# Shaping a nanobody against LtrA

The starting design is a nanobody that lays its three binding loops (CDRs) across a largely hydrophobic, helical face of the group II intron-encoded protein LtrA from Streptomyces, possibly a single domain of it. Every structure and binding effect here is a computational prediction, not a measurement.

Target: MGWGGGRFDDLYNFVADPGFLLVAWDRVRGNKGSRTAGVDGRTARSVEAGQGVEDFLGGLRSQLKDRSFRPLPVRERMIPKAGGKLRRLGIATVTDRVVQASLKLVLEPIFEGLRS

Starting nanobody: QVQLAETGGGLVQPGGARTLSCAASESIDSMVIVGWYRQAPGKPRELVAEITILDFINYGDSLKGRFTISRDNAANTVNLQMNNLAPEDTALYYCNAIAFAGSKLRQYWGQGTQVTVSS

A model of the two together, with the target as the first chain:
């Protein structure tokens, strides 16, 4: 394991860690908007009912480990806000939400240290 | 030690366009997060756009569609294309990066470049 890839490999391994992915999954399915699908039409509920969480996260871990993972575009929606104005909302796929949540879990303690 | 240098600021008319460029002293491919923030007078600093590890791109609220972030690996820059500028876009625009320094992640800021949208 060479230095050039070492720190990024460690970061990728933490993001792909089954424990982090499971915690990330739990956060995503519990968040507001979890019933709203991105461009692939999937929600946390549809993953649970169909593919199953274990297979879903296992596949996701494989893509992260082999670096084949690529985020999909967000789905654009205009939603009403207070005052009758419209707000542009970008809705990520459930897959991308889980990866981003896992990355945040990995980075959270480091960001706290950066603030000290 | 990462050093970031912003260029491209200045005065622009409403409806106009401008590209900001951030040159980095280290390879932008080695950065965990790189992007742009802005701060208008009397306002907190806010995210404009960022590219995170694994190639996620995040935009600040209401900026998607008008602003586009991209990397230019050949020039080693992170660019912000701003279209349809309005007076509320007037702010000091900062380049920001999160990168490894040794075994630790560190945050780096540029000095900022002023964008002023005159009425």
């Amino acid at each position: 394991m060479g230095w050039g890839g070492g720190r990024f490999d460690d970061l990728y391994n933490f993001v792909a860690d089954p424990g982090f992915l499971l915690v990330a999954w739990d956060r995503v399915r519990g968040n507001k908007g979890s019933r709203t699908a991105g461009v692939d039409g999937r929600t946390a509920r549809s993953v649970e009912a169909g593919q199953g969480v274990e297979d879903f996260l296992g596949g996701l871990r494989s893509q992260l480990k082999d670096r084949s993972f690529r985020p999909l575009p967000v789905r654009e929606r205009m939603i009403p806000k207070a005052g009758g104005k419209l707000r542009r909302l970008g809705i990520a796929t459930v897959t991308d939400r889980v990866v981003q949540a896992s990355l945040k879990l990995v980075l959270e303690p480091i960001f706290e240290g950066l603030r000290s | 030690q990462v050093q970031l240098a912003e260029t491209g600021g200045g005065l622009v008319q409403p409806g106009g366009a401008r590209t900001l460029s951030c040159a980095a002293s280290e390879s932008i491919d080695s950065m965990v997060i790189v992007g742009w923030y802005r701060q208008a007078p009397g306002k907190p600093r806010e995210l404009v756009a960022e590219i995170t590890i694994l190639d996620f791109i995040n935009y600040g609220d209401s900026l998607k569609g008008r602003f586009t972030i991209s990397r230019d690996n050949a020039a080693n820059t992170v660019n912000l294309q701003m279209n349809n500028l309005a007076p509320e876009d007037t702010a000091l625009y900062y380049c920001n990066a999160i990168a490894f320094a040794g075994s630790k992640l560190r945050q780096y800021w540029g000095q900022g470049t002023q964008v002023t949208v005159s009425s």

Numbering is sequential along each chain and follows no antibody scheme. CDR1 rests on target L11 and L107, CDR2 reaches from target F8 and Y12 to F69 and Q100, and CDR3 meets target R7, I110 and F111. Each round makes swaps in the nanobody and compares the result with the parent, the best design so far.

## 1. Positions 52, 100 and 103

The swaps are T to L at position 52, F to Y at position 100 and S to E at position 103. T52 touches target L103, while F100 contacts target R7 and S103 grazes it.

The variant is predicted to bind more tightly and becomes the parent. L52 keeps target L103, Y100 adds target L11, and E103 forms a salt bridge with R7, although G102 loses its backbone hydrogen bond there. Extra burial and charge pairing may both help, but no swap is isolated.

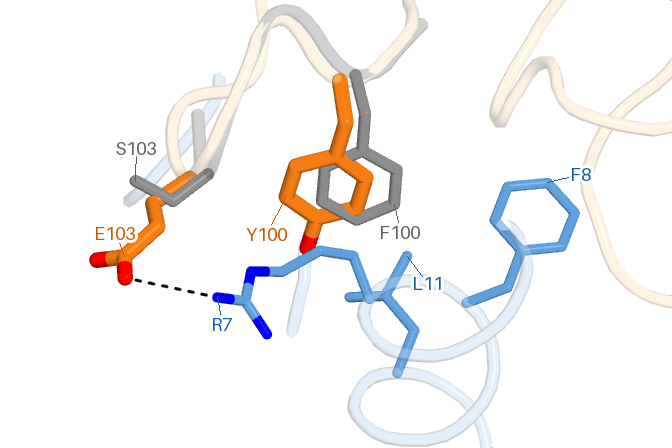
F to Y at 100 and S to E at 103 beside target R7, F8 and L11, with old side chains gray, new ones orange and target residues blue. Only one of the repeated predictions is pictured each time, with dashes for its possible hydrogen bonds; the description keeps to bonds found in a majority of the models.

## 2. Positions 56, 102 and 103

This round tries F to I at position 56, G to S at position 102 and E to D at position 103. F56 lies against target F69, P71, V99 and Q100; G102 brushes target R7, which E103 pairs with.

Binding is predicted to be weaker, so the parent stays. I56 loses F69 and P71, S102 has no steady contact, and D103 loses the salt bridge. Which change matters is unresolved.

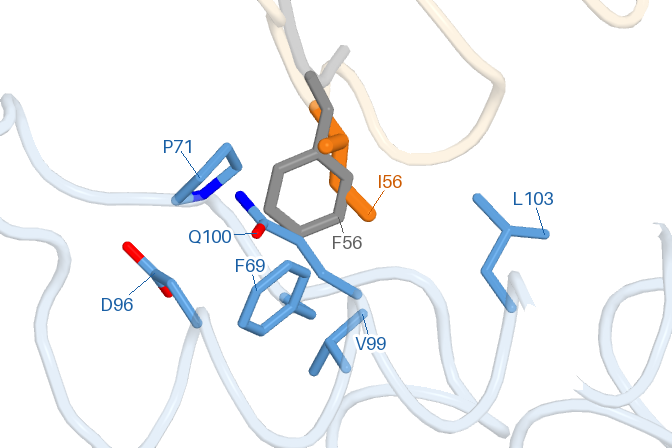
F to I at 56 among target F69, P71, V99 and Q100.

## 3. Positions 30, 56 and 100

Next come S to K at position 30, F to L at position 56 and Y to D at position 100. S30 skims target F8, F56 occupies the target's F69 patch, and Y100 covers target R7 and L11.

The variant is predicted to bind far more weakly and is dropped. It has no reliable placement, but removing aromatic rings from nonpolar surface is a plausible cause.

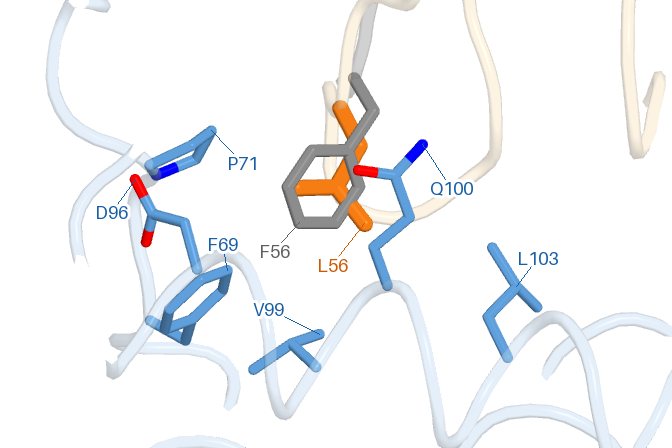
F to L at 56 near target F69, P71 and V99.

## 4. Positions 29 and 54

The swaps are D to M at position 29, which grazes target F8, and L to Y at position 54, which contacts target Y12 and L64.

Tighter binding is predicted, and both are kept. M29 remains peripheral. Y54 adds target V15 and F69 and hydrogen-bonds to the backbone of L64. Tyrosine, with its broad ring and polar tip, is the likelier contributor, though it is not tested alone.

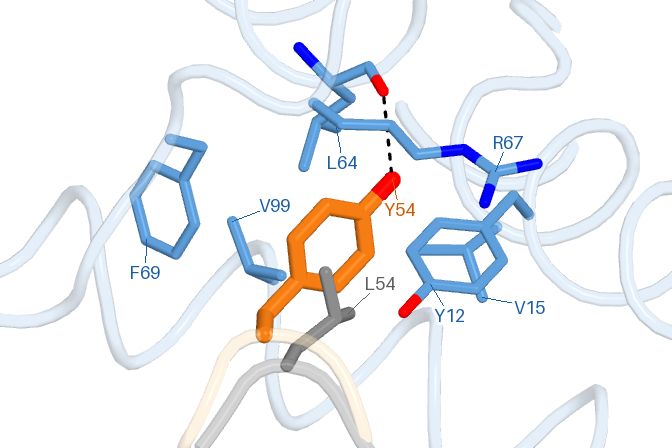
L to Y at 54 among target Y12, V15, L64 and F69.

## 5. Positions 31, 53 and 103

This variant has M to F at position 31, I to Q at position 53 and E to R at position 103. M31 brushes target F8, I53 nestles among target F8, Y12 and L103, and E103 has no steady contact in this parent's model.

Predicted binding is far weaker, and the parent stands. No dependable pose emerges. A polar amide in a hydrophobic pocket could be responsible, as could a positive charge near target R7.

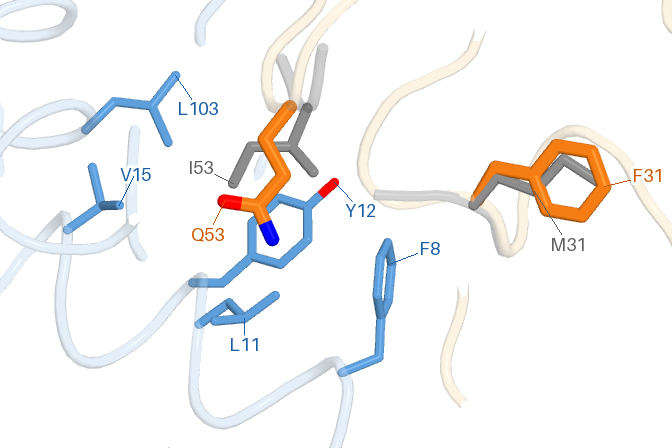
I to Q at 53 and M to F at 31, laid onto the parent's pose, near target F8, Y12 and L103.

## 6. Position 100

The only swap is Y to E at position 100, where the ring rests on target R7, F8 and L11.

The design is predicted to bind far more weakly and is discarded. The nanobody adopts a different pose, with E100 pairing with target R75. Despite the nearby arginine, the original site apparently needs nonpolar surface more than negative charge.

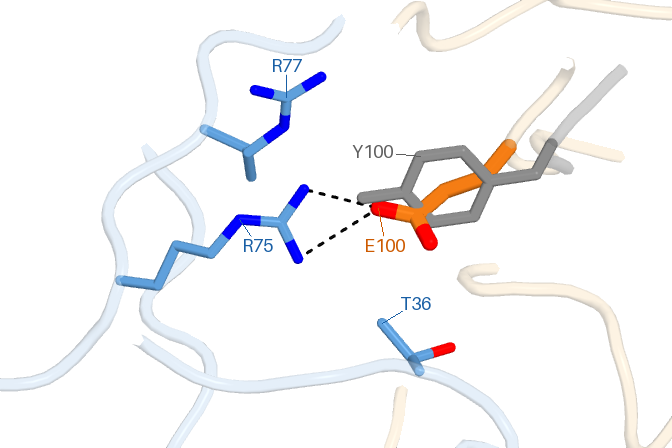
Y to E at 100 near target T36, R75 and R77, with the parent laid onto the new pose.

## 7. Position 30

Here the swap is S to R at position 30, whose serine hardly reaches target F8.

This variant is predicted to bind more tightly and takes over as parent. R30 lies along F8 and forms a salt bridge with target D9, while binder L105 gains target F111 and L114. Arginine probably suits this edge by offering a long stem for packing and a charged tip.

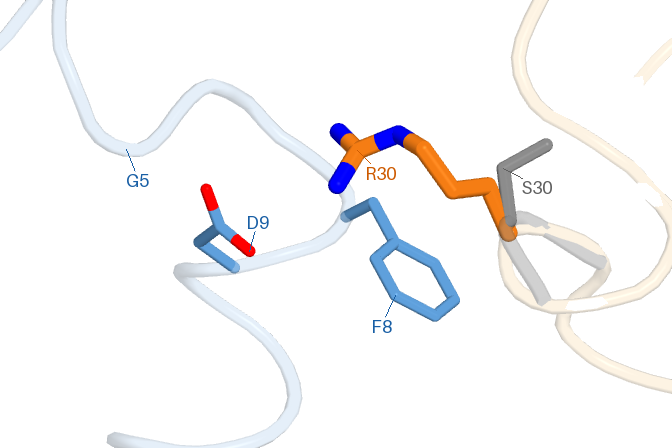
S to R at 30 beside target F8 and D9.

## 8. Position 100

This round makes Y to F at position 100, against target R7, F8 and L11.

Predicted binding is about the same, so Y100 stays. F100 keeps those contacts, and binder E50 gains a salt bridge with target R115. The ring seems to matter more than the hydroxyl.

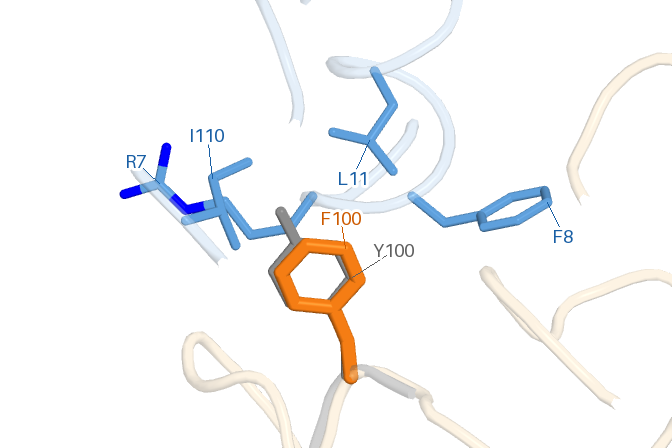
Y to F at 100 beside target R7, F8 and L11.

## 9. Position 103

The swap is E to D at position 103, which here forms a salt bridge with target R7.

The prediction barely moves, and the parent is retained. D103 touches R7 without the bridge, and binder R30 sits near the like-charged target R67. The bridge appears dispensable.

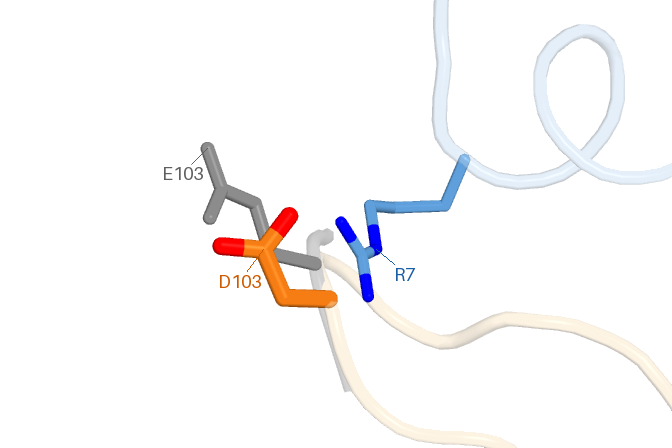
E to D at 103 beside target R7.

## 10. Position 56

F to I at position 56 now comes alone. The ring contacts target F69, P71, D96, V99 and Q100.

Binding is predicted to be essentially unchanged, and F56 stays. I56 touches V99, Q100 and target L103, while binder Y37 and E50 engage target R115, perhaps offsetting the lost contacts. Round 2's decline may therefore reflect serine at 102, the combination or the different parent.

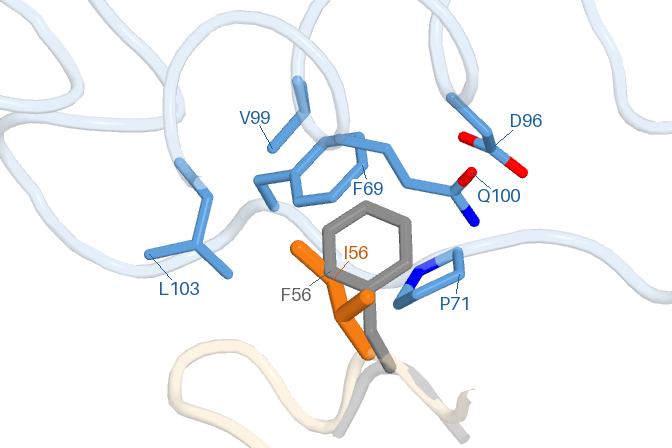
F to I at 56 near target F69, V99, Q100 and L103.

## 11. Position 53

The swap is I to L at position 53, in the pocket of target F8, Y12 and L103.

Tighter binding is predicted, making this the parent. L53 adds target L11, and binder Y37, E50 and I98 gain contacts with target R115. Leucine branches farther from the backbone and may fit the pocket better.

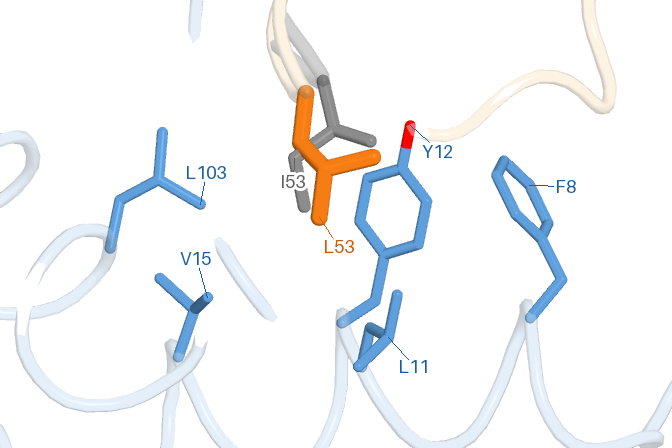
I to L at 53 among target F8, L11, Y12 and L103.

## 12. Positions 54, 100 and 103

The swaps are Y to F at position 54, Y to F at position 100 and E to S at position 103. Y54 packs around target L64 and bonds to its backbone, Y100 covers target R7, F8 and L11, and E103 pairs with R7.

The variant is predicted to bind far more weakly and is set aside. Both rings keep their packing, but F54 cannot make the hydrogen bond, S103 trades the salt bridge for a backbone hydrogen bond, and binder I98 leaves target R115. Given rounds 8 and 9, the hydroxyl at 54 is the leading suspect, though unproven.

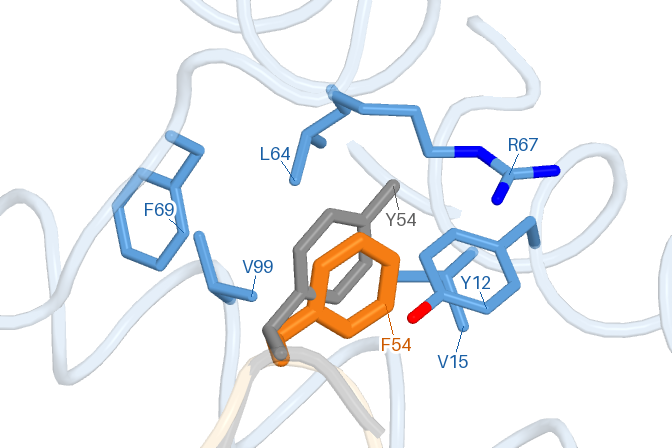
Y to F at 54 among target Y12, V15, L64 and F69.

## 13. Positions 52, 53 and 56

This round brings L to K at position 52, L to D at position 53 and F to N at position 56. The leucines both contact target L103, and F56 covers the target's F69 patch.

Far weaker binding is predicted, leaving the parent in place. The model finds no convincing pose, probably because charged and polar groups replace much of the hydrophobic core.

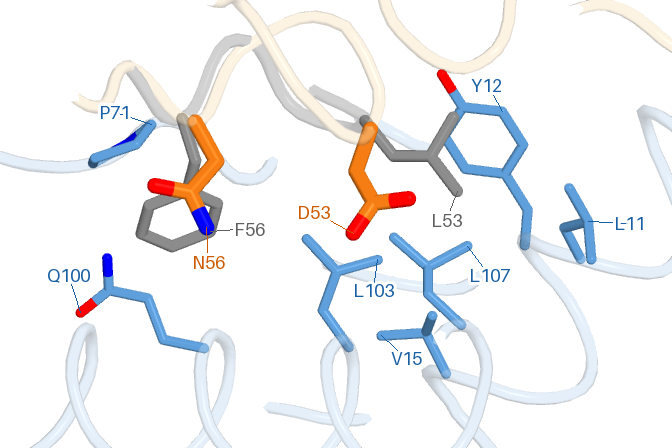
F to N at 56 and L to D at 53, laid onto the parent's pose, near target Y12, P71 and L103.

## 14. Positions 33, 34 and 55

The swaps are I to V at position 33, V to I at position 34 and D to G at position 55. I33 touches target F111, V34 has no steady contact, and D55 skims target R70 and P71.

The variant is predicted to bind more tightly, and all are carried forward. V33 keeps F111, neither I34 nor G55 holds a target contact, and binder I98 loses target R115. The contacts do not explain the gain.

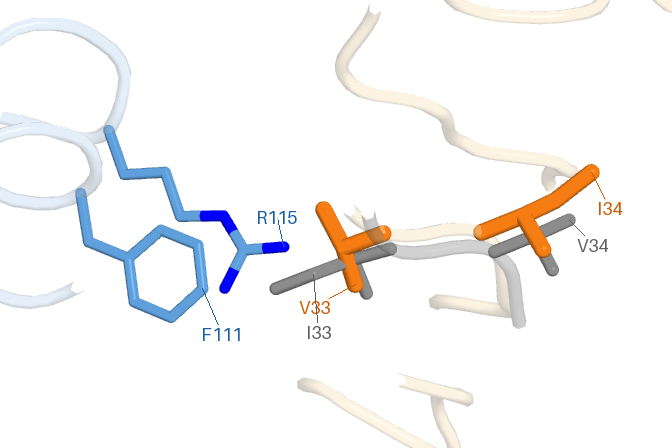
I to V at 33 and V to I at 34, with target F111 and R115.

## 15. Position 53

The swap is L to Y at position 53, enclosed by target F8, Y12 and L103.

Predicted binding is far weaker, so leucine stays. No trustworthy pose is found; tyrosine may be too bulky or polar for this pocket.

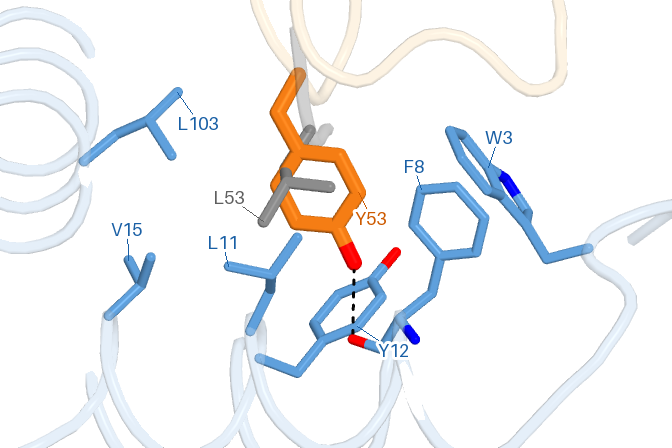
L to Y at 53 near target F8, Y12 and L103.

## 16. Position 53

Next is L to I at position 53, in the same pocket.

The design is predicted to bind more weakly and is not kept. I53 touches the same target residues, so the difference probably lies in shape, consistent with round 11.

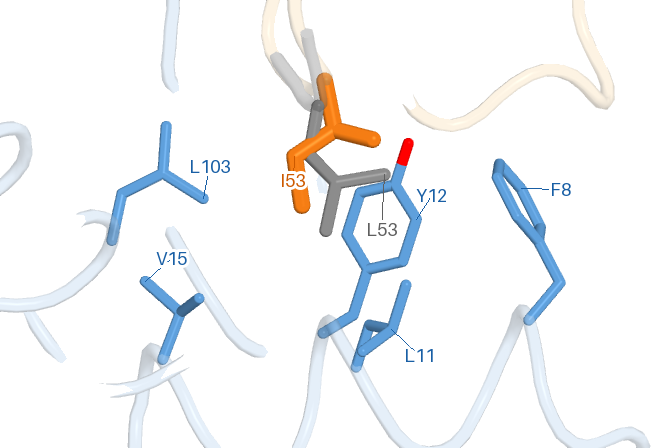
L to I at 53 among target F8, Y12 and L103.

## 17. Positions 53, 96 and 105

The swaps are L to F at position 53, N to D at position 96 and L to R at position 105. L53 fills its pocket, N96 grazes target R115, and L105 rests on target I110.

The variant is predicted to bind far more weakly, and the parent holds. Its placement is uncertain. Crowding at 53 or charge against I110 could be the cause.

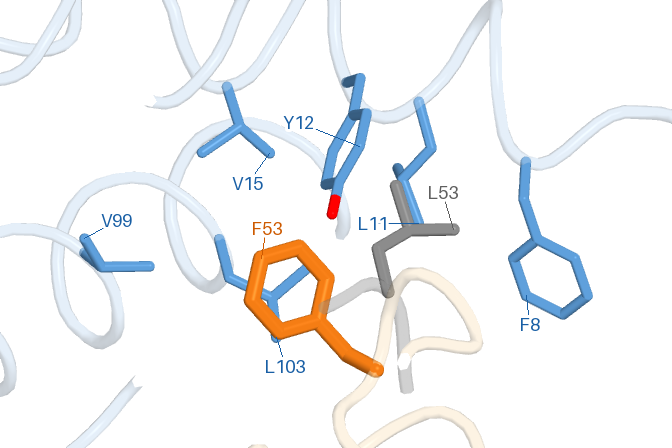
L to F at 53 near target F8, Y12 and L103.

## The final design and what the target favors

The best design is the one from round 14, carrying the swaps of rounds 1, 4, 7, 11 and 14. It has a confidently modelled interface and is predicted to bind far more tightly than the start.

Final nanobody: QVQLAETGGGLVQPGGARTLSCAASESIMRMVVIGWYRQAPGKPRELVAEILLYGFINYGDSLKGRFTISRDNAANTVNLQMNNLAPEDTALYYCNAIAYAGEKLRQYWGQGTQVTVSS

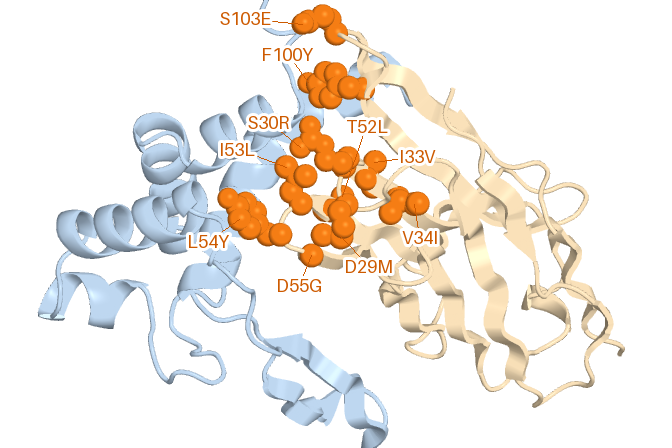
The final complex, with the target pale blue, the nanobody pale orange and side chains that differ from the start as orange spheres.

The predictions favor a hydrophobic core centered on CDR2. Position 53 prefers leucine against target F8, Y12 and L103, with L52 alongside. Position 54 appears to favor tyrosine, which reaches the backbone of target L64, while position 56 accepts phenylalanine or isoleucine. Position 100 favors an aromatic ring over target R7, F8 and L11. Binder V33, I98 and L105 extend the nonpolar cover to target I110, F111 and L114.

Charge is favored at the rim, most clearly arginine at 30 facing target D9. The predictions argue against glutamate at 100, tyrosine at 53 and, on evidence from combined swaps, polar or charged replacements across the CDR2 core.